Researcher: A glutamate sits in a loop of our target, ribulose-phosphate 3-epimerase from an Armatimonadota bacterium, flanked by a phenylalanine and a threonine. How does our 63-residue minibinder meet it?

Target: MVAIAPSIICADFSRLGEEVKALEAAGADLIHFDVMDGHFVPNITLGVLVVEALREHTDLPFETHLMVREPDPIIEQFIISGSSRVIVHAEACTHLLRTLQLIKSFETVETGVALNPATPISAIEPILEYVDQVTVMTVNPGFAGQPFIESMLRKIEALRLLIDARGTTTQIEMDGGLSPDNIRAIVNAGATVVVGGGSSVFVNGMDYPAAIAELRRMAQ

Starting binder: DKKKLHLKMYKLAKKMNKEELKELFEEVSEMVEEIGDDDDEASKLLREFYRFVKFALEKSERR

Predicted starting complex, target first:
């Protein structure tokens, strides 16, 4: 069964506490936080204060997606503020292995590595054993609402084959352009976590329980 | 489940007052010193809890 991780960046920021409670009640499996620094991507979104503010509104796991250049100095503050999975971009870390080891120094925290569309899976192949989750970007990072890049299905398939050949329990997350129309293909390609956005969870005219139920129905 | 343990560490440290945090910080600091650079799961968890307590104490002193 695929895990659904709604991205809080798509929620109503004037009432985020109510939003995370509604997402939990609707059957979301975890909350996804998109953190952007204005350098790795041309946007600035949210930081530790938002994660901390929301931590006591739900018992769902939090994952923090750091679209941040050289994120090492800020990783700890996201962890101790309530994130139990920290996702860094392979393209954003001069010393990716060292960064993963920093995250792993927290025994209760999972490591994630995100790959931009053009970044091959070979970028993380040598260090796969340090990676609990790979996030395949299926849009260019930096903005909500972009259409799904179909060719990324082949990358997800190749990543699934690599993980299975290595015998690791590494999860595959997709992030970008999820919809009821593509979720089955994404799951069949090997994704085990899907990030929900404006075409999936935060759909106009559809409440969160109905949107999540449709995604789960279509994923079968 | 490690995600549940993570949340419990956060909640425990968050609910403590400044005086409780000072006492806990002293005790956990001594325990971390005793384990030195041991690298087993229990030692890693203790060092992680130390970081939660330290952070919580620092925030309580700035408020």

Modeller: Each change is judged from a predicted interface, so structures and outcomes are computed, not measured. That glutamate, target E107, forms a salt bridge with K2 on binder helix 1, while E48 on helix 3 hydrogen-bonds to the loop's backbone. Binder H6 bonds to the backbone of target I79 and S83. The site also includes the target's hydrophobic I80 and a charged patch of E52, R55, E56 and D59.

Researcher: The starting binder is our incumbent, the best so far. What does changing it by H6→Q + E48→L + R51→M do?

Modeller: That design scores far below the incumbent and has no reliable placement on the target. Binder H6 and E48 originally hydrogen-bond to target backbone and T108, and binder R51 to target S105. Leucine and methionine cannot supply such bonds, which may matter, but no change is tested alone.

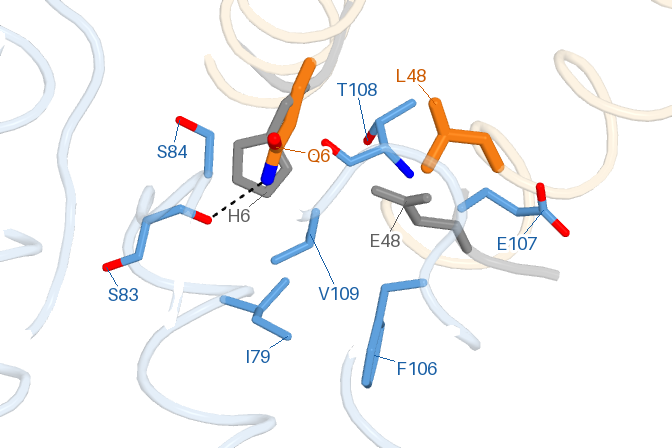
Binder H6→Q + E48→L near target I79, S83, E107 and T108, with old side chains gray, new ones orange and target residues blue. Dashes in these pictures mark polar contacts in a single prediction; a bond that most other predictions lack is treated as absent in the text.

Researcher: And K2→Y + Y10→T + E48→S?

Modeller: It is expected to be a weaker binder. Its new contacts are uncertain, but tyrosine lacks the charge that pairs binder K2 with target E107, and threonine offers less surface than binder Y10 lays against target R55 and S81.

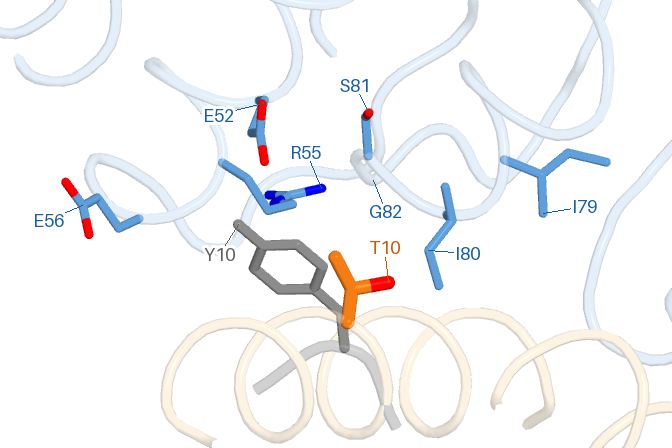
Binder Y10→T beside target R55, S81 and G82.

Researcher: What about L5→I + L7→I + K44→R?

Modeller: The combination is predicted to be deleterious. Binder I5 still touches target T108, and binder R44 adds a salt bridge to target E107. Binder I7, however, keeps target R55 and loses D59. Branching nearer the backbone may fit less well there.

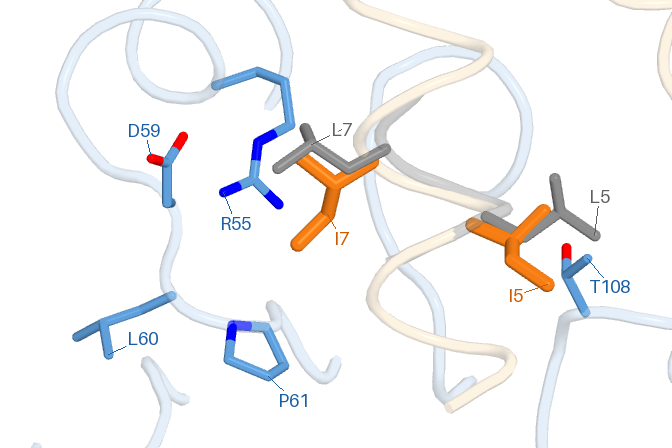
Binder L5→I + L7→I with target R55, D59 and T108.

Researcher: How does L7→F + K44→R + R51→P fare?

Modeller: It scores below the incumbent, with no dependable bound arrangement. Proline gives up binder R51's hydrogen bond to target S105 and, lacking a backbone NH, may also distort binder helix 3.

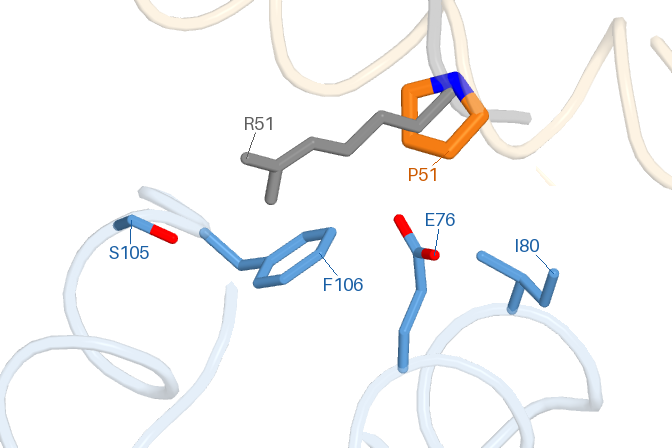
Binder R51→P near target S105 and F106.

Researcher: Take R51→K + F55→I + K59→E.

Modeller: A weaker binder is expected, and its position is unresolved. Binder K59 normally pairs with target E52, so glutamate could turn attraction into repulsion. Isoleucine also removes the ring that binder F55 rests on target I80.

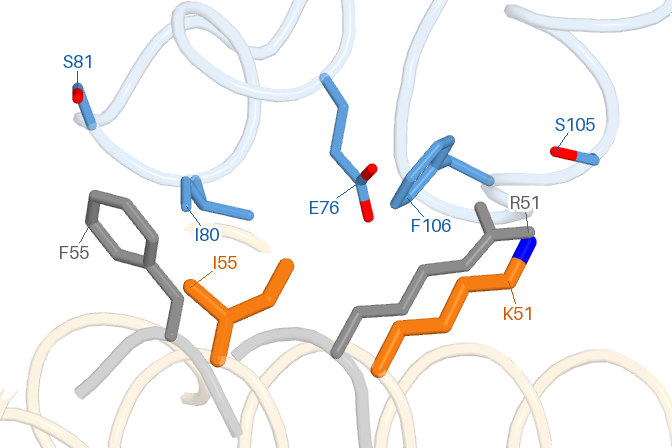
Binder R51→K + F55→I near target I80, S105 and F106.

Researcher: What comes of L7→V + K44→L + R51→N?

Modeller: These changes are predicted to be deleterious. All shorten side chains that touch the target, at R55 and D59, at E107, and at S105 and F106 respectively. Lost reach is possible, but the modelled complex is too uncertain to show it.

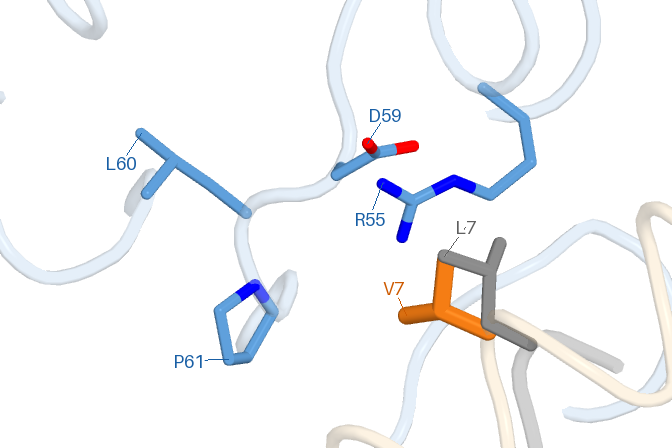
Binder L7→V beside target R55 and D59.

Researcher: And M9→W + L45→V + F52→L?

Modeller: This is expected to be a much weaker binder, and no trustworthy placement emerges. Binder M9 only grazes target T108, yet tryptophan may be too bulky there. The smaller replacements for binder L45 and F52 could loosen packing against target E107 and I80.

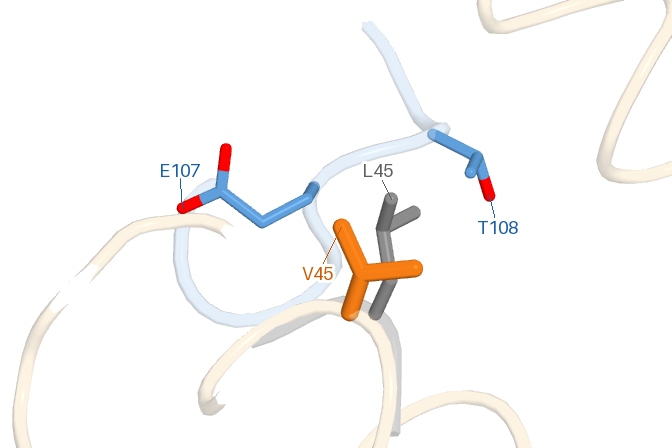
Binder L45→V near target E107 and T108.

Researcher: What about Y10→V + A13→I + R51→Q?

Modeller: It scores far above the incumbent and takes its place. Binder V10 keeps target R55 and trades S81 for G82, while binder I13 just brushes target I80. Binder Q51 loses the bond to target S105 and makes only glancing contacts. Elsewhere, binder M9 settles against target T108, binder F52 gains target F106, and binder K14 swaps its salt bridge with target E52 for a backbone hydrogen bond. The helices may seat better, though no single change can be credited.

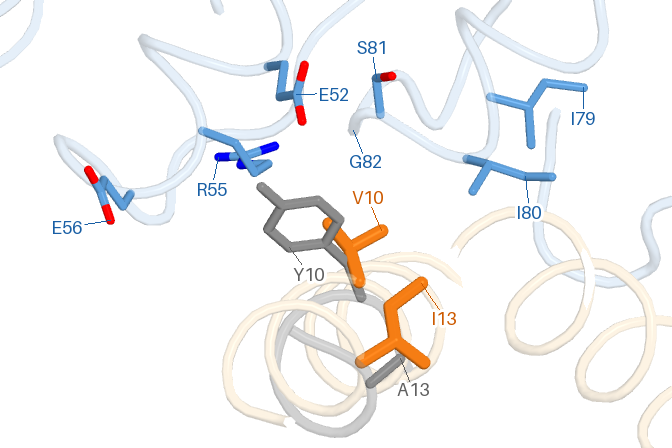
Binder Y10→V + A13→I with target R55, I80, S81 and G82.

Researcher: From there, what does K2→R + M9→D + F55→M do?

Modeller: It is predicted to be strongly deleterious. Binder R2 keeps the lysine's contacts, but binder D9 no longer holds against target T108. Binder M55 keeps target I80 and trades Q77 for E76, while binder F52 loses target I80. Poorer nonpolar packing is a plausible cause.

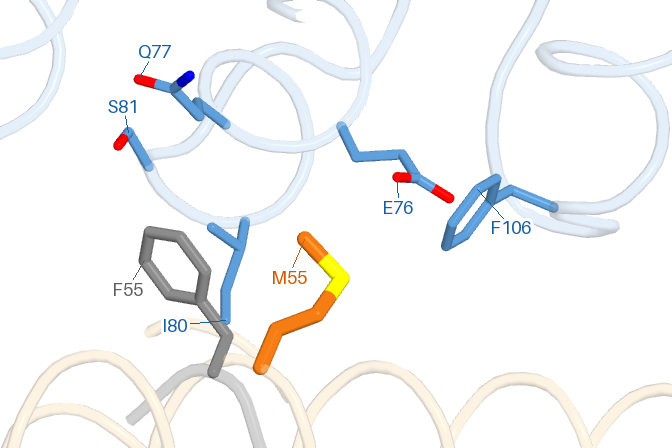
Binder F55→M beside target E76, Q77 and I80.

Researcher: And K44→R + E48→T + F55→Y?

Modeller: This design is expected to be a stronger binder and becomes the incumbent. Binder R44 adds a salt bridge to target E107. Binder T48 keeps target F106 and the bond to E107's backbone but lets go of T108, which now hydrogen-bonds to binder H6. Binder Y55 covers target E76 as well as Q77 and I80, so a ring with a polar tip may suit that mixed surface. K44→R also appears in losing designs, so it guarantees nothing alone.

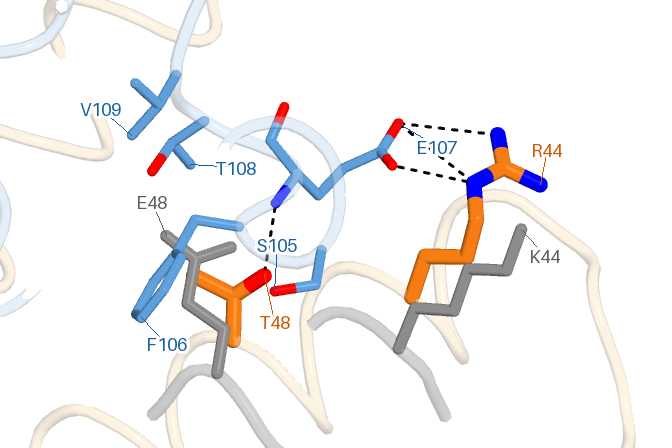
Binder K44→R + E48→T with target F106, E107 and T108.

Researcher: How about L5→F + L7→F + K11→L?

Modeller: That scores below the incumbent. The phenylalanines touch the same target residues as the leucines. Binder L11 stays against target E56 but forfeits the salt bridge to D59, suggesting that this acidic spot prefers a positive charge.

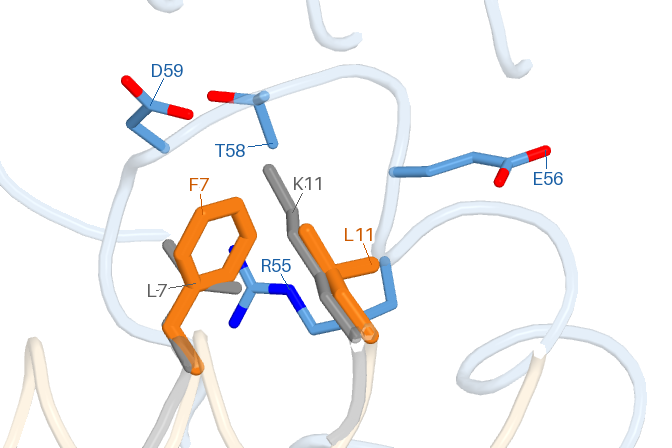
Binder L7→F + K11→L near target R55, E56 and D59.

Researcher: What follows from K2→S + R44→E + L45→D?

Modeller: A much weaker binder is predicted, without a credible docked position. In the incumbent, all these positions touch target E107, with binder K2 and R44 forming salt bridges. Removing those positive charges and adding acids probably repels the glutamate.

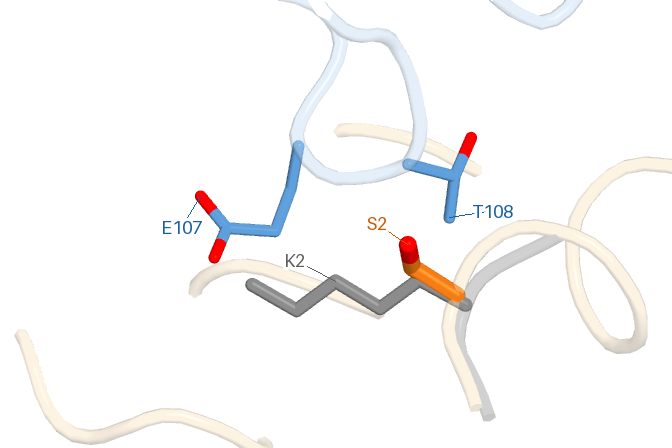
Binder K2→S near target E107 and T108.

Researcher: And K2→H + L7→W + R44→K?

Modeller: It scores far below the incumbent. Binder positions 2 and 44 lose their salt bridges to target E107, though binder R47 gains one. Binder W7 still meets target R55 and D59. Binder L5, H6 and M9 all stop packing against target T108, and new hydrogen bonds to it from binder T48 apparently do not compensate.

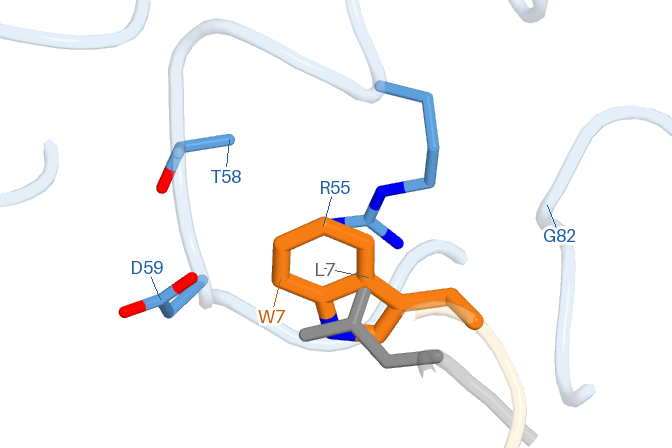
Binder L7→W beside target R55 and D59.

Researcher: Consider K2→R + L7→Q + K14→M.

Modeller: The set is predicted to be strongly deleterious. Binder R2 keeps the bridge to target E107, and binder Q7 adds a bond to target D59's backbone. Binder M14 touches target E52 without the lysine's hydrogen bond, and binder positions 2 and 9 slip off target T108. These mixed shifts do not readily explain so large a drop.

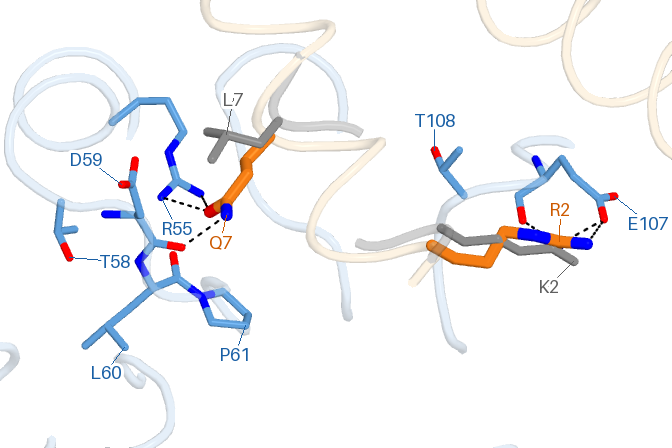
Binder K2→R + L7→Q with target R55, D59, E107 and T108.

Researcher: What does K11→R + E23→K + E30→R do?

Modeller: It is predicted to be beneficial, making a new incumbent. Binder R11 keeps the salt bridge to target D59, adds one to E56, and hydrogen-bonds to the backbone of target R55 and T58. Its broad guanidinium group can serve several acceptors, which may outweigh the nearby positive charge of target R55. Binder K23 and R30, on helix 2, make no lasting target contact, though their charge could contribute.

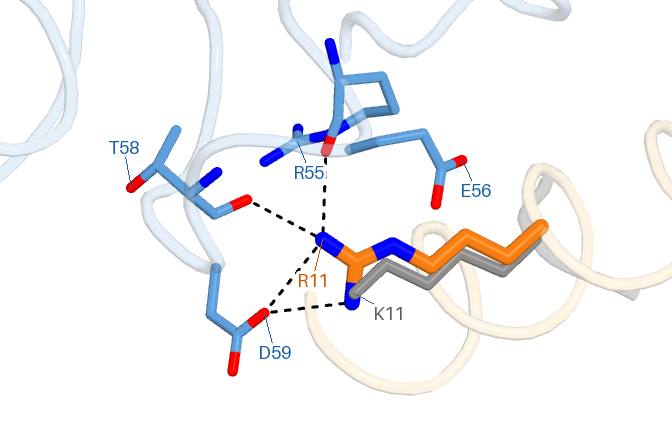
Binder K11→R among target R55, E56, T58 and D59.

Researcher: And K15→R + E41→K + E61→R?

Modeller: That design scores far below the incumbent. Binder R15 gains a salt bridge to target E56, E41→K removes a like charge near target E107, and binder R61 stays out of contact. Binder K3 loses its bridge to target E110, but otherwise the contacts look favorable and leave the result largely unexplained.

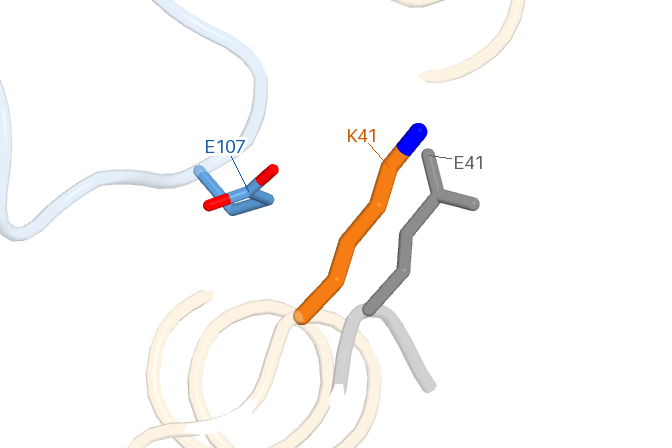
Binder E41→K near target E107.

Researcher: Which design is best overall?

Modeller: The one carrying Y10→V + K11→R + A13→I + E23→K + E30→R + K44→R + E48→T + R51→Q + F55→Y. It scores far above the start, and its interface is confidently predicted.

Final binder: DKKKLHLKMVRLIKKMNKEELKKLFEEVSRMVEEIGDDDDEASRLLRTFYQFVKYALEKSERR

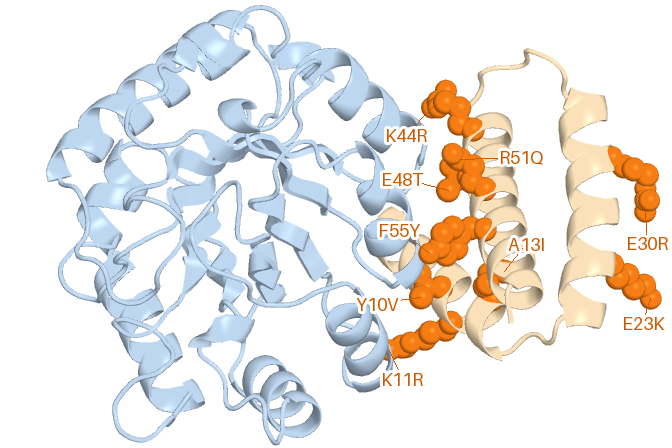
The whole final complex, with the target pale blue, the binder pale orange and side chains that differ from the start as orange spheres.

Researcher: So what does this target want from a binder?

Modeller: The changes come in groups, so each preference is an inference. The predictions favor positive side chains facing the target's acids: binder K2 and R44 at E107, binder R11 at E56 and D59, binder K3 at E110, and binder K14 and K59 at E52. They favor keeping binder H6 bonded to the backbone of target I79 and S83, with binder L5 and M9 against target T108.

Aromatic rings at binder 52 and 55 appear to suit the surface around target I80. Compact V10 and T48 and neutral Q51 work in their combinations, while every design replacing binder L7 scores lower, so leucine is the favored choice against target R55 and D59.

The predictions argue against acids at binder 9, 44, 45 and 59, proline within helix 3, and changes that pull helix 1 off target T108. Extra positive charge is not enough by itself: it is favored where it meets a target acid and leaves the existing contacts intact.